The surface that this binder covered was a patch of strands and loops on the small subunit of nitrite reductase (NAD(P)H) from an Acidimicrobiales bacterium. The strands offered mostly nonpolar side chains, including cysteine and leucine, while the loops mixed valine, proline and leucine with polar groups. The binder was a helical miniprotein of 64 residues.

The target had this sequence: MSRWIRVVPTDDLIEGRGVCGLVGESCVAVFRLPGGSFAAVGGIDPRSGANVMAHGLTGSVEVDGQDVAFVASPLDKHRYRLDTGDALASDEPGLGCWPFRVVDDIVEVAAAVGEWVAPGPVVG

The binder started as: REEVEERIEDIKKEKSIEEVMELAKKYLNEFRDDEDLGVYLLYLIQKEYPGSRRLFIFLIRVYN

Structure prediction before any mutation:
Amino acid sequence: MSRWIRVVPTDDLIEGRGVCGLVGESCVAVFRLPGGSFAAVGGIDPRSGANVMAHGLTGSVEVDGQDVAFVASPLDKHRYRLDTGDALASDEPGLGCWPFRVVDDIVEVAAAVGEWVAPGPVVG
Amino acid sequence: REEVEERIEDIKKEKSIEEVMELAKKYLNEFRDDEDLGVYLLYLIQKEYPGSRRLFIFLIRVYN
């Protein structure tokens, strides 16, 4: 079972402006996209380690004939897909992507079932 | 940029986490109309205090 954490009313989301919420132990940035859909990605910029992605600049770019929404880090402008959290142009670490729903005009984000440990070096 | 760097140096002079949190809130609010500077300060605070969960959660609440 997933826990659904209330993050932000839909009326408080402006297109192109993210809101950060704490979902379990994780920082999640929620965005409103053109066309009225939403995205939930990790709030931690993997290149700096800072929780700044909710303040990132959004845009879109065509990939394989489709428009892909992204958020750019406010620190170095490195871009991440809003649909997956993956880095846009590389195999570099991404933000992560979180399930969400809208209930009573509130965006809720799923906390993971089971324990999630903050990213750290994986040492063998 | 210089203004932000002065602010982080002021924050670093404080001796308790409670004082750091109050000063961080004050300075982030001062930059609310200049998001580039506010986010840069947010980054510098997190860089200076990487192990403080209390400060981390506080920053989410005050600068969102």

All structures and binding outcomes here were computed, and none was checked by experiment.

At the start, the binder's third helix laid Val39, Leu42, Tyr43 and Gln46 against the target's loops. Its fourth helix brought Phe56, Ile57 and Ile60 to the strands, and its tail ended in Tyr63 and Asn64. Each variant was made from the best design so far, which we will call the template.

The first variant combined E35M, Q46A and R53K, and predicted affinity fell sharply. In the template, binder Glu35 hydrogen-bonded to target His55, binder Gln46 to the backbone of target Asn51, and binder Arg53 formed a salt bridge with target Glu25. Lysine kept the charge, but methionine and alanine gave up the polar groups, a plausible cost. The variant could not be placed reliably, so its own contacts were unknown.

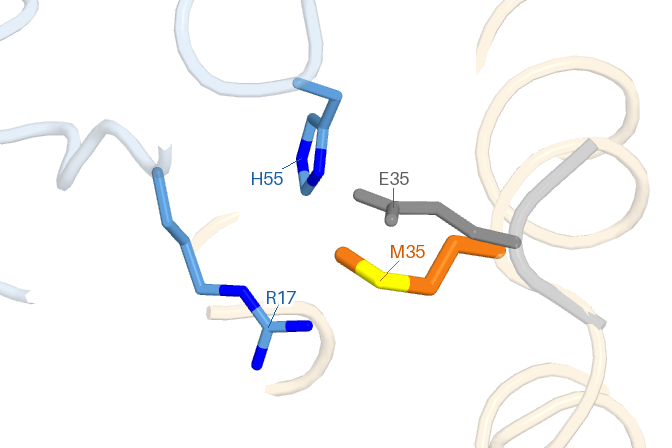
E35M is overlaid on the template's pose, with the old side chain gray, the new one orange, and target Arg17 and His55 blue. Each close-up shows one of several predicted models, with close polar atoms joined by dashes; the text goes by what most predictions agree on, which may be fewer bonds.

Next came Y43N, Q46L and F56I, which ranked far worse. The binder's Tyr43 had rested on target Ser48 and Leu75, and its Phe56 on target Cys27, Ile44 and Asn51. No dependable arrangement emerged, perhaps because both rings disappeared along with the hydrogen-bonding amide at position 46.

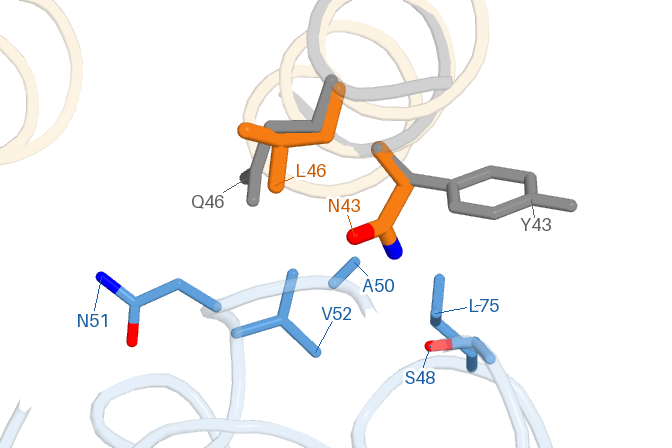
Y43N and Q46L are overlaid on the template's pose near target Ser48, Asn51 and Leu75.

The calculation strongly disfavored L42I, Q46N and Y63L. Binder Leu42 had leaned on target Val52, and binder Tyr63 on target His55. Asparagine retained glutamine's amide on a chain one carbon shorter, which may have left the backbone of target Asn51 out of reach, although the model was too uncertain to show it.

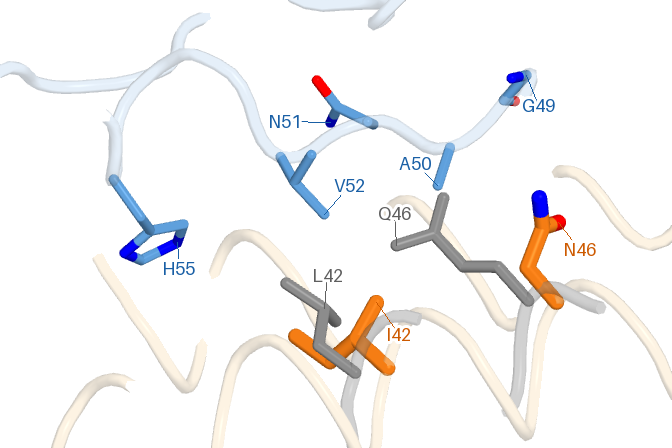
Q46N and L42I appear on the template's pose beside target Ala50, Asn51 and Val52.

With Q46N, I57S and N64M, predicted binding was greatly reduced. Binder Ile57 had covered target Leu22, and binder Asn64 had hydrogen-bonded to the backbone of target Cys20. Serine offered little nonpolar surface and methionine no amide, so these losses may have compounded the shortening at position 46. The binder's placement was unresolved.

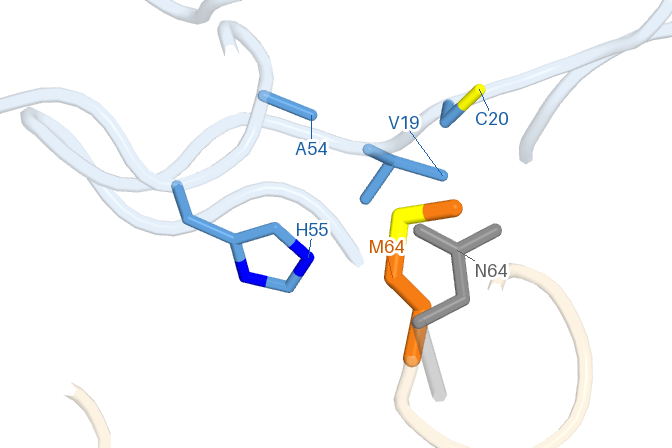
N64M is superimposed on the template's pose near target Val19, Cys20 and His55.

A variant carrying E35R, I60E and N64E ranked far below the template and had no trustworthy position on the target. Binder Ile60 had sat against target Cys20 and Leu22. A glutamate there would have had to shed water to meet nonpolar neighbors, a likely penalty, though the other two charge changes could also have mattered.

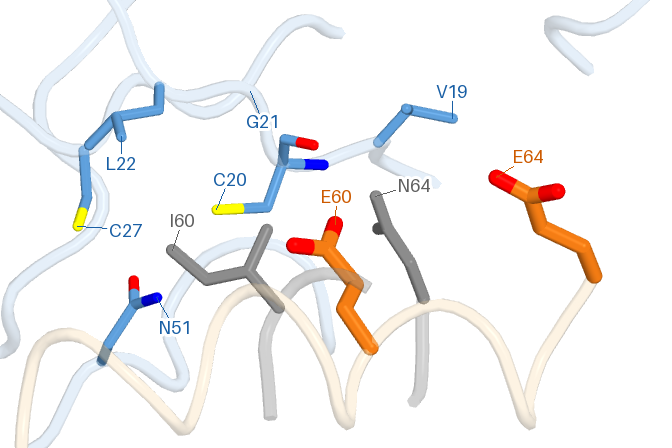
I60E and N64E are laid onto the template's pose beside target Cys20 and Leu22.

For V39Q, Q46Y and F56V, predicted affinity dropped steeply. Binder Val39 had nestled among target Val52, His55 and Pro74. Glutamine may have been too long for that spot, while tyrosine put a bulky ring in place of the amide at position 46 and valine shortened the reach of position 56. No clear complex was available to test these ideas.

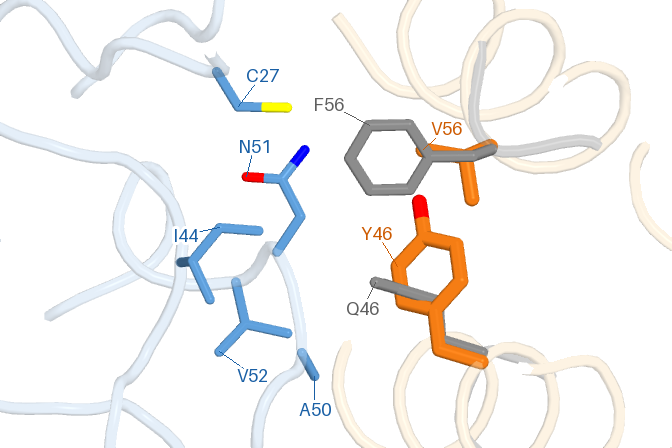
Q46Y and F56V appear on the template's pose with target Cys27, Ile44 and Asn51.

The replacements V39T, S52N and F56L ranked better, and all three were carried forward. Binder Thr39, close to valine in shape, kept target Val52 and Pro74 but left His55. Binder Leu56 kept target Cys27 and Asn51 but left Ile44. Position 52, in a binder loop, had no lasting contact before or after. These contacts did not explain the gain, and no single replacement could be credited.

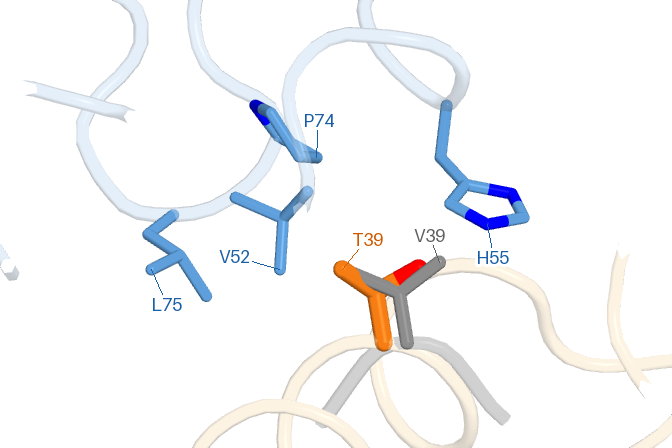
V39T is shown among target Val52, His55, Pro74 and Leu75.

On this new template, E35M, T39N and L56H were heavily disfavored by the calculation, which settled on no convincing complex. Methionine removed the carboxylate that had bonded to target His55. Asparagine lacked threonine's methyl group, and histidine was more polar than leucine, so both may have been poorer partners for target Val52, Pro74 and Cys27.

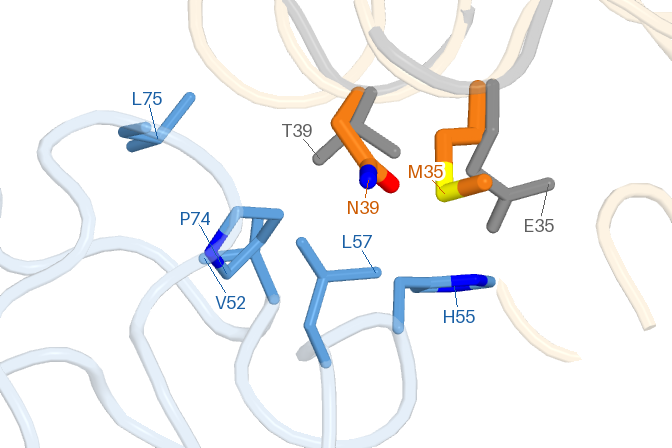
T39N and E35M are overlaid on the template's pose near target Val52, His55 and Pro74.

After D36F, L42E and Y43L, predicted binding was much reduced. Binder Asp36 had only grazed target Lys77, whereas the binder's Leu42 covered target Val52 and its Tyr43 spanned target Ser48, Ala50 and Leu75. A charge beside the valine and the loss of the broad ring were both plausible causes, but the new geometry was unreliable.

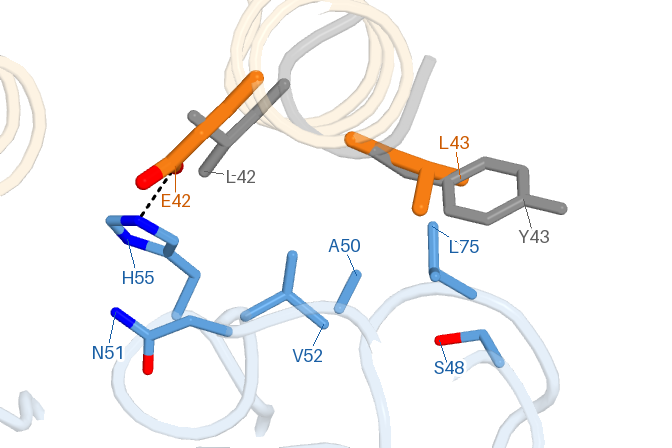
Y43L and L42E are shown with target Ser48, Ala50, Val52 and Leu75.

The combination of E35G, D36V and L42I ranked worse. Binder Gly35 lost the hydrogen bond to target His55, and binder Val36 lost the faint contact with target Lys77. Where leucine had pressed against target Val52, binder Ile42 merely brushed it and the neighboring Asn51. Leucine and isoleucine differ only in branching, so shape seemed to matter here, although glycine may also have loosened the helix.

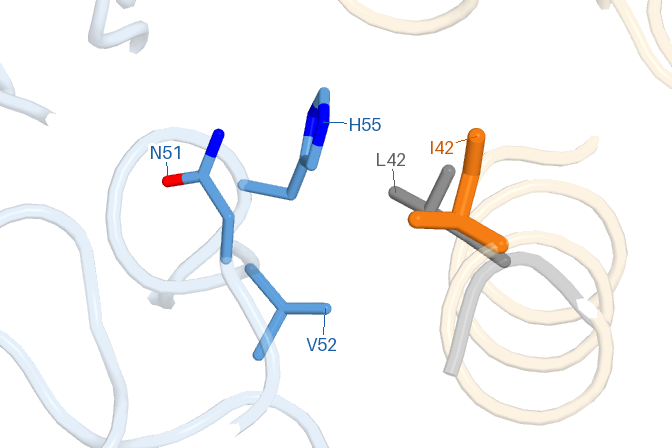
L42I is shown beside target Asn51, Val52 and His55.

With D36N, Y43L and R53L, predicted affinity fell a long way, and the binder could not be located with confidence. In this template, the binder's Arg53 only skimmed target Leu22, Gly24 and Glu25, and its Asp36 was similarly peripheral. That made the loss of the binder's Tyr43 ring a natural suspect, though it was not tested alone.

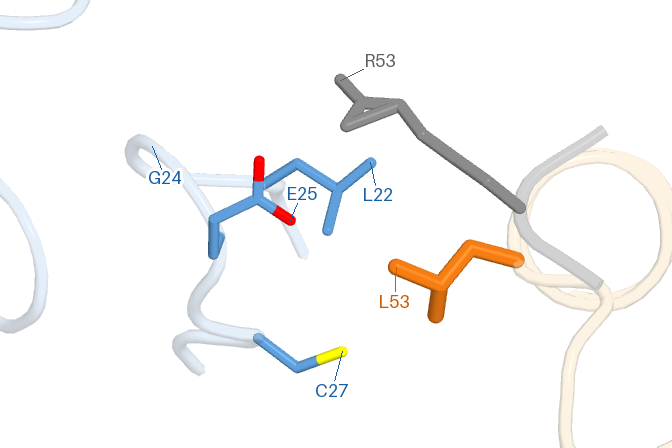
R53L is superimposed on the template's pose near target Leu22, Gly24 and Glu25.

The set Q46K, R53E and I57L was strongly disfavored by the calculation. Binder Gln46 had fitted against target Ala50 and Asn51 while bonding to the latter's backbone, a role that a charged lysine might have filled poorly. Binder Glu53 could also have been repelled by target Glu25. The resulting contacts remained undetermined.

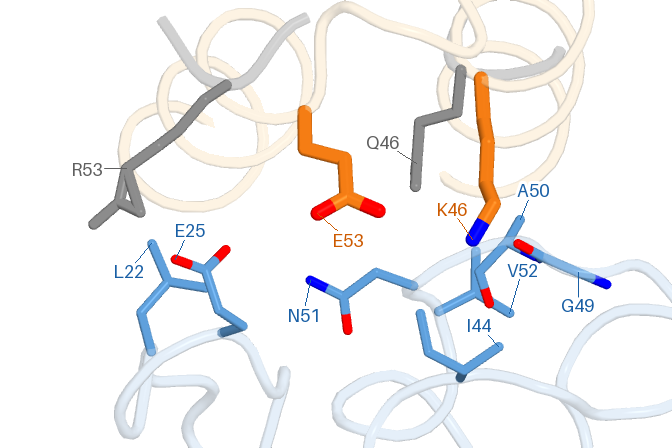
Q46K and R53E appear on the template's pose with target Glu25, Ala50 and Asn51.

Then T39G, L42Y and I60V ranked far worse, with no secure placement. Glycine removed the side chain that had met target Val52 and Pro74, and valine trimmed the one on target Cys20 and Leu22. Tyrosine, meanwhile, may have crowded target Val52. Too little bulk in two places and too much in another could have spoiled the fit.

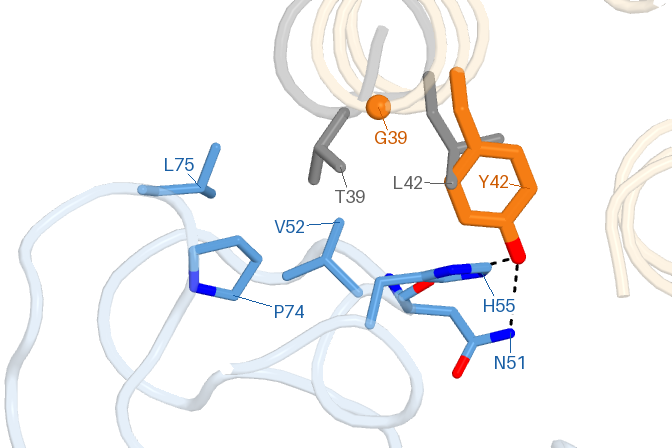
L42Y and T39G are shown near target Val52, His55 and Pro74.

For R53M, Y63K and N64Y, predicted binding was sharply reduced. Binder Tyr63 had lain against target His55 and hydrogen-bonded to it through its own backbone. Binder Asn64 had bonded to the backbone of target Cys20 and, through its own backbone, to target Arg17. Changing both side chains may have unseated the tail, although the model gave no firm picture.

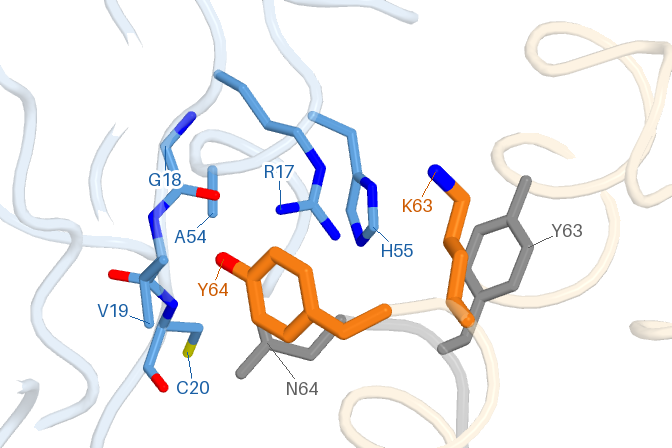
N64Y and Y63K are laid onto the template's pose near target Arg17, Cys20 and His55.

The variant with Y43F, L56M and N64G ranked much worse. Binder Phe43 retained tyrosine's contacts with target Ser48, Ala50 and Leu75, while binder Met56 kept target Cys27 but lost Asn51. Binder Gly64 gave up the terminal hydrogen bonds and only flanked target Cys20, Ala54 and His55. A looser tail was one reasonable explanation, but the missing hydroxyl and the flexible methionine could not be excluded.

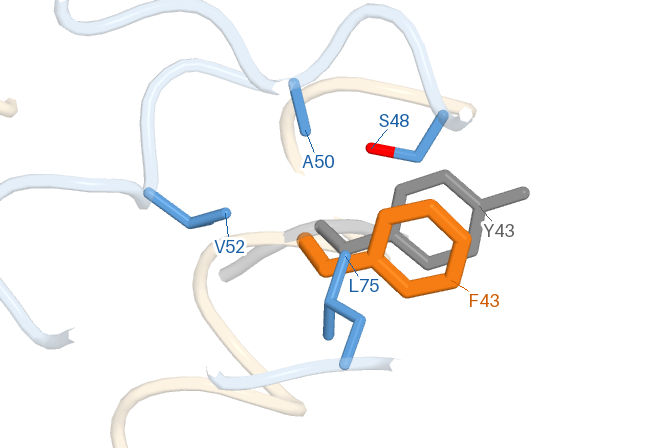
Y43F is shown against target Ser48, Ala50, Val52 and Leu75.

With L28F, D36E and N64Q, predicted affinity rose, and this variant became the template. Binder Gln64 preserved the amide and the hydrogen bond to the backbone of target Cys20, though the packing there and the bond to target Arg17 were gone. Binder Glu36 still just reached target Lys77, and the unchanged binder Glu35 lost its bond to target His55. Phe28, in the binder's second helix, made no persistent target contact. It may have helped the binder's own packing, but the interface contacts did not account for the improvement.

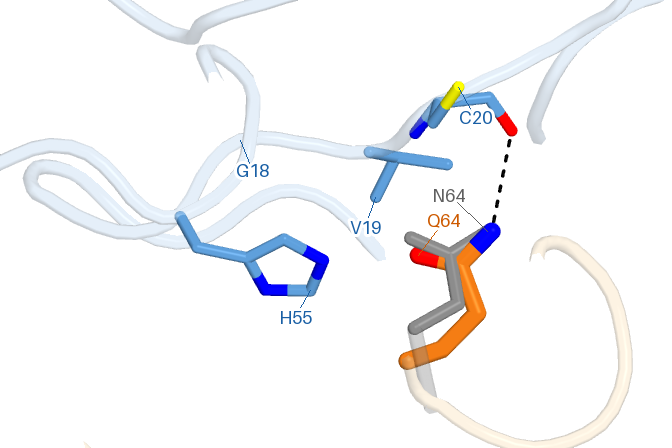
N64Q is shown beside target Gly18, Val19, Cys20 and His55.

From there, E35D, L42I and Y43R were heavily disfavored by the calculation, leaving the complex ill-defined. Binder Glu35 no longer had a regular partner, so the other replacements were likelier causes. Isoleucine altered the branching against target Val52, and arginine put a flexible, charged chain where a ring had covered target Ser48 and Leu75.

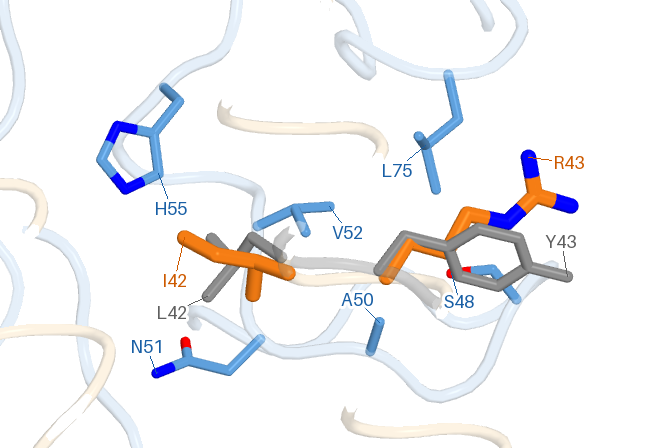
Y43R and L42I are overlaid on the template's pose near target Ser48, Val52 and Leu75.

The replacements E36K, L56F and I60R greatly reduced predicted binding and yielded no credible arrangement. Phenylalanine at position 56 had been accommodated in the starting design, so suspicion fell more on the charges. Binder Arg60 replaced a nonpolar partner of target Cys20 and Leu22, and binder Lys36 may have faced a like charge in target Lys77.

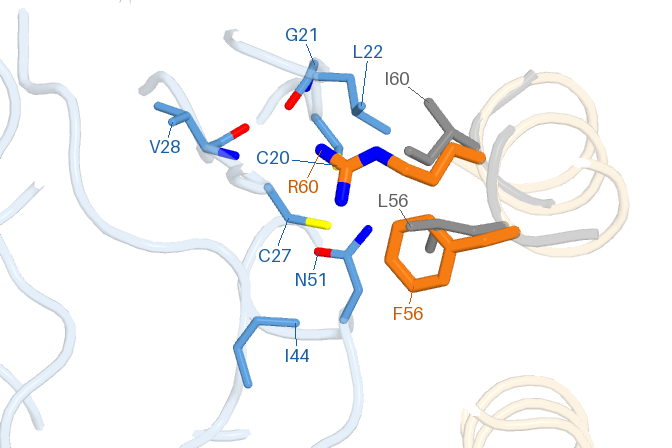
L56F and I60R appear on the template's pose with target Cys20, Leu22 and Cys27.

A variant with T39Y, Y63N and Q64L ranked far below the template. Tyrosine was probably too large for threonine's place by target Val52 and Pro74. Asparagine removed the ring that had met target His55, and leucine had no amide to offer the backbone of target Cys20. The binder's position was too uncertain to confirm any of this.

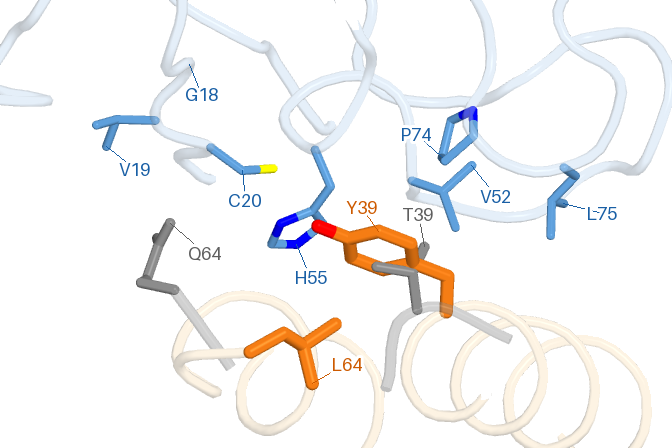
T39Y and Q64L are shown with target Cys20, Val52 and Pro74.

The best design overall thus carried L28F, D36E, V39T, S52N, F56L and N64Q. It ranked far better than the start, and its interface was predicted with confidence.

Its sequence was: REEVEERIEDIKKEKSIEEVMELAKKYFNEFRDDEELGTYLLYLIQKEYPGNRRLLIFLIRVYQ

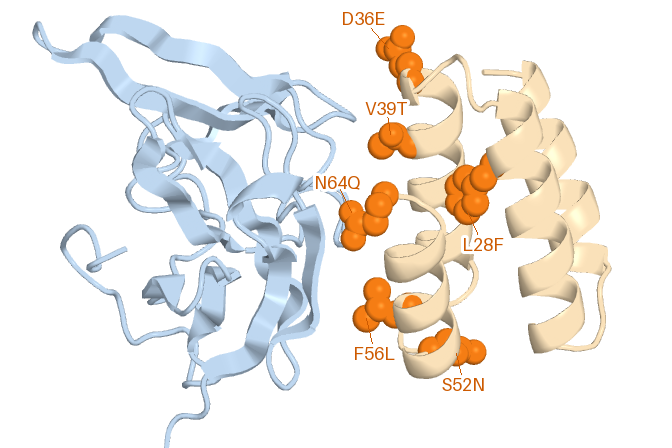
The whole final complex shows the target in pale blue and the binder in pale orange, with side chains that differ from the start as orange spheres.

So what did this target want from a binder? Because replacements always came in threes, the preference at any one position remained an inference. Along the binder's third helix, the predictions favored a compact, branched threonine or valine at 39 against target Val52 and Pro74, leucine at 42 on target Val52, and tyrosine at 43 across target Ser48 and Leu75. They also favored glutamine at 46, whose amide could reach the backbone of target Asn51. Every variant that replaced it ranked far worse.

On the fourth helix, the predictions favored nonpolar side chains, with leucine at 56 on target Cys27, isoleucine at 57 on target Leu22, and isoleucine at 60 on target Cys20 and Leu22. Beside them, binder Arg53 formed a salt bridge with target Glu25 in the final model. In the tail, they favored tyrosine at 63 against target His55, and glutamine or asparagine at 64 bonding to the backbone of target Cys20.

The calculation disfavored combinations that put a charge at binder position 42 or 60, changed the size of 39, exchanged leucine for isoleucine at 42, or removed the tyrosines at 43 and 63 or the amides at 46 and 64. In the combinations it favored, the replacements facing the target were modest ones that kept much of the original shape or chemistry.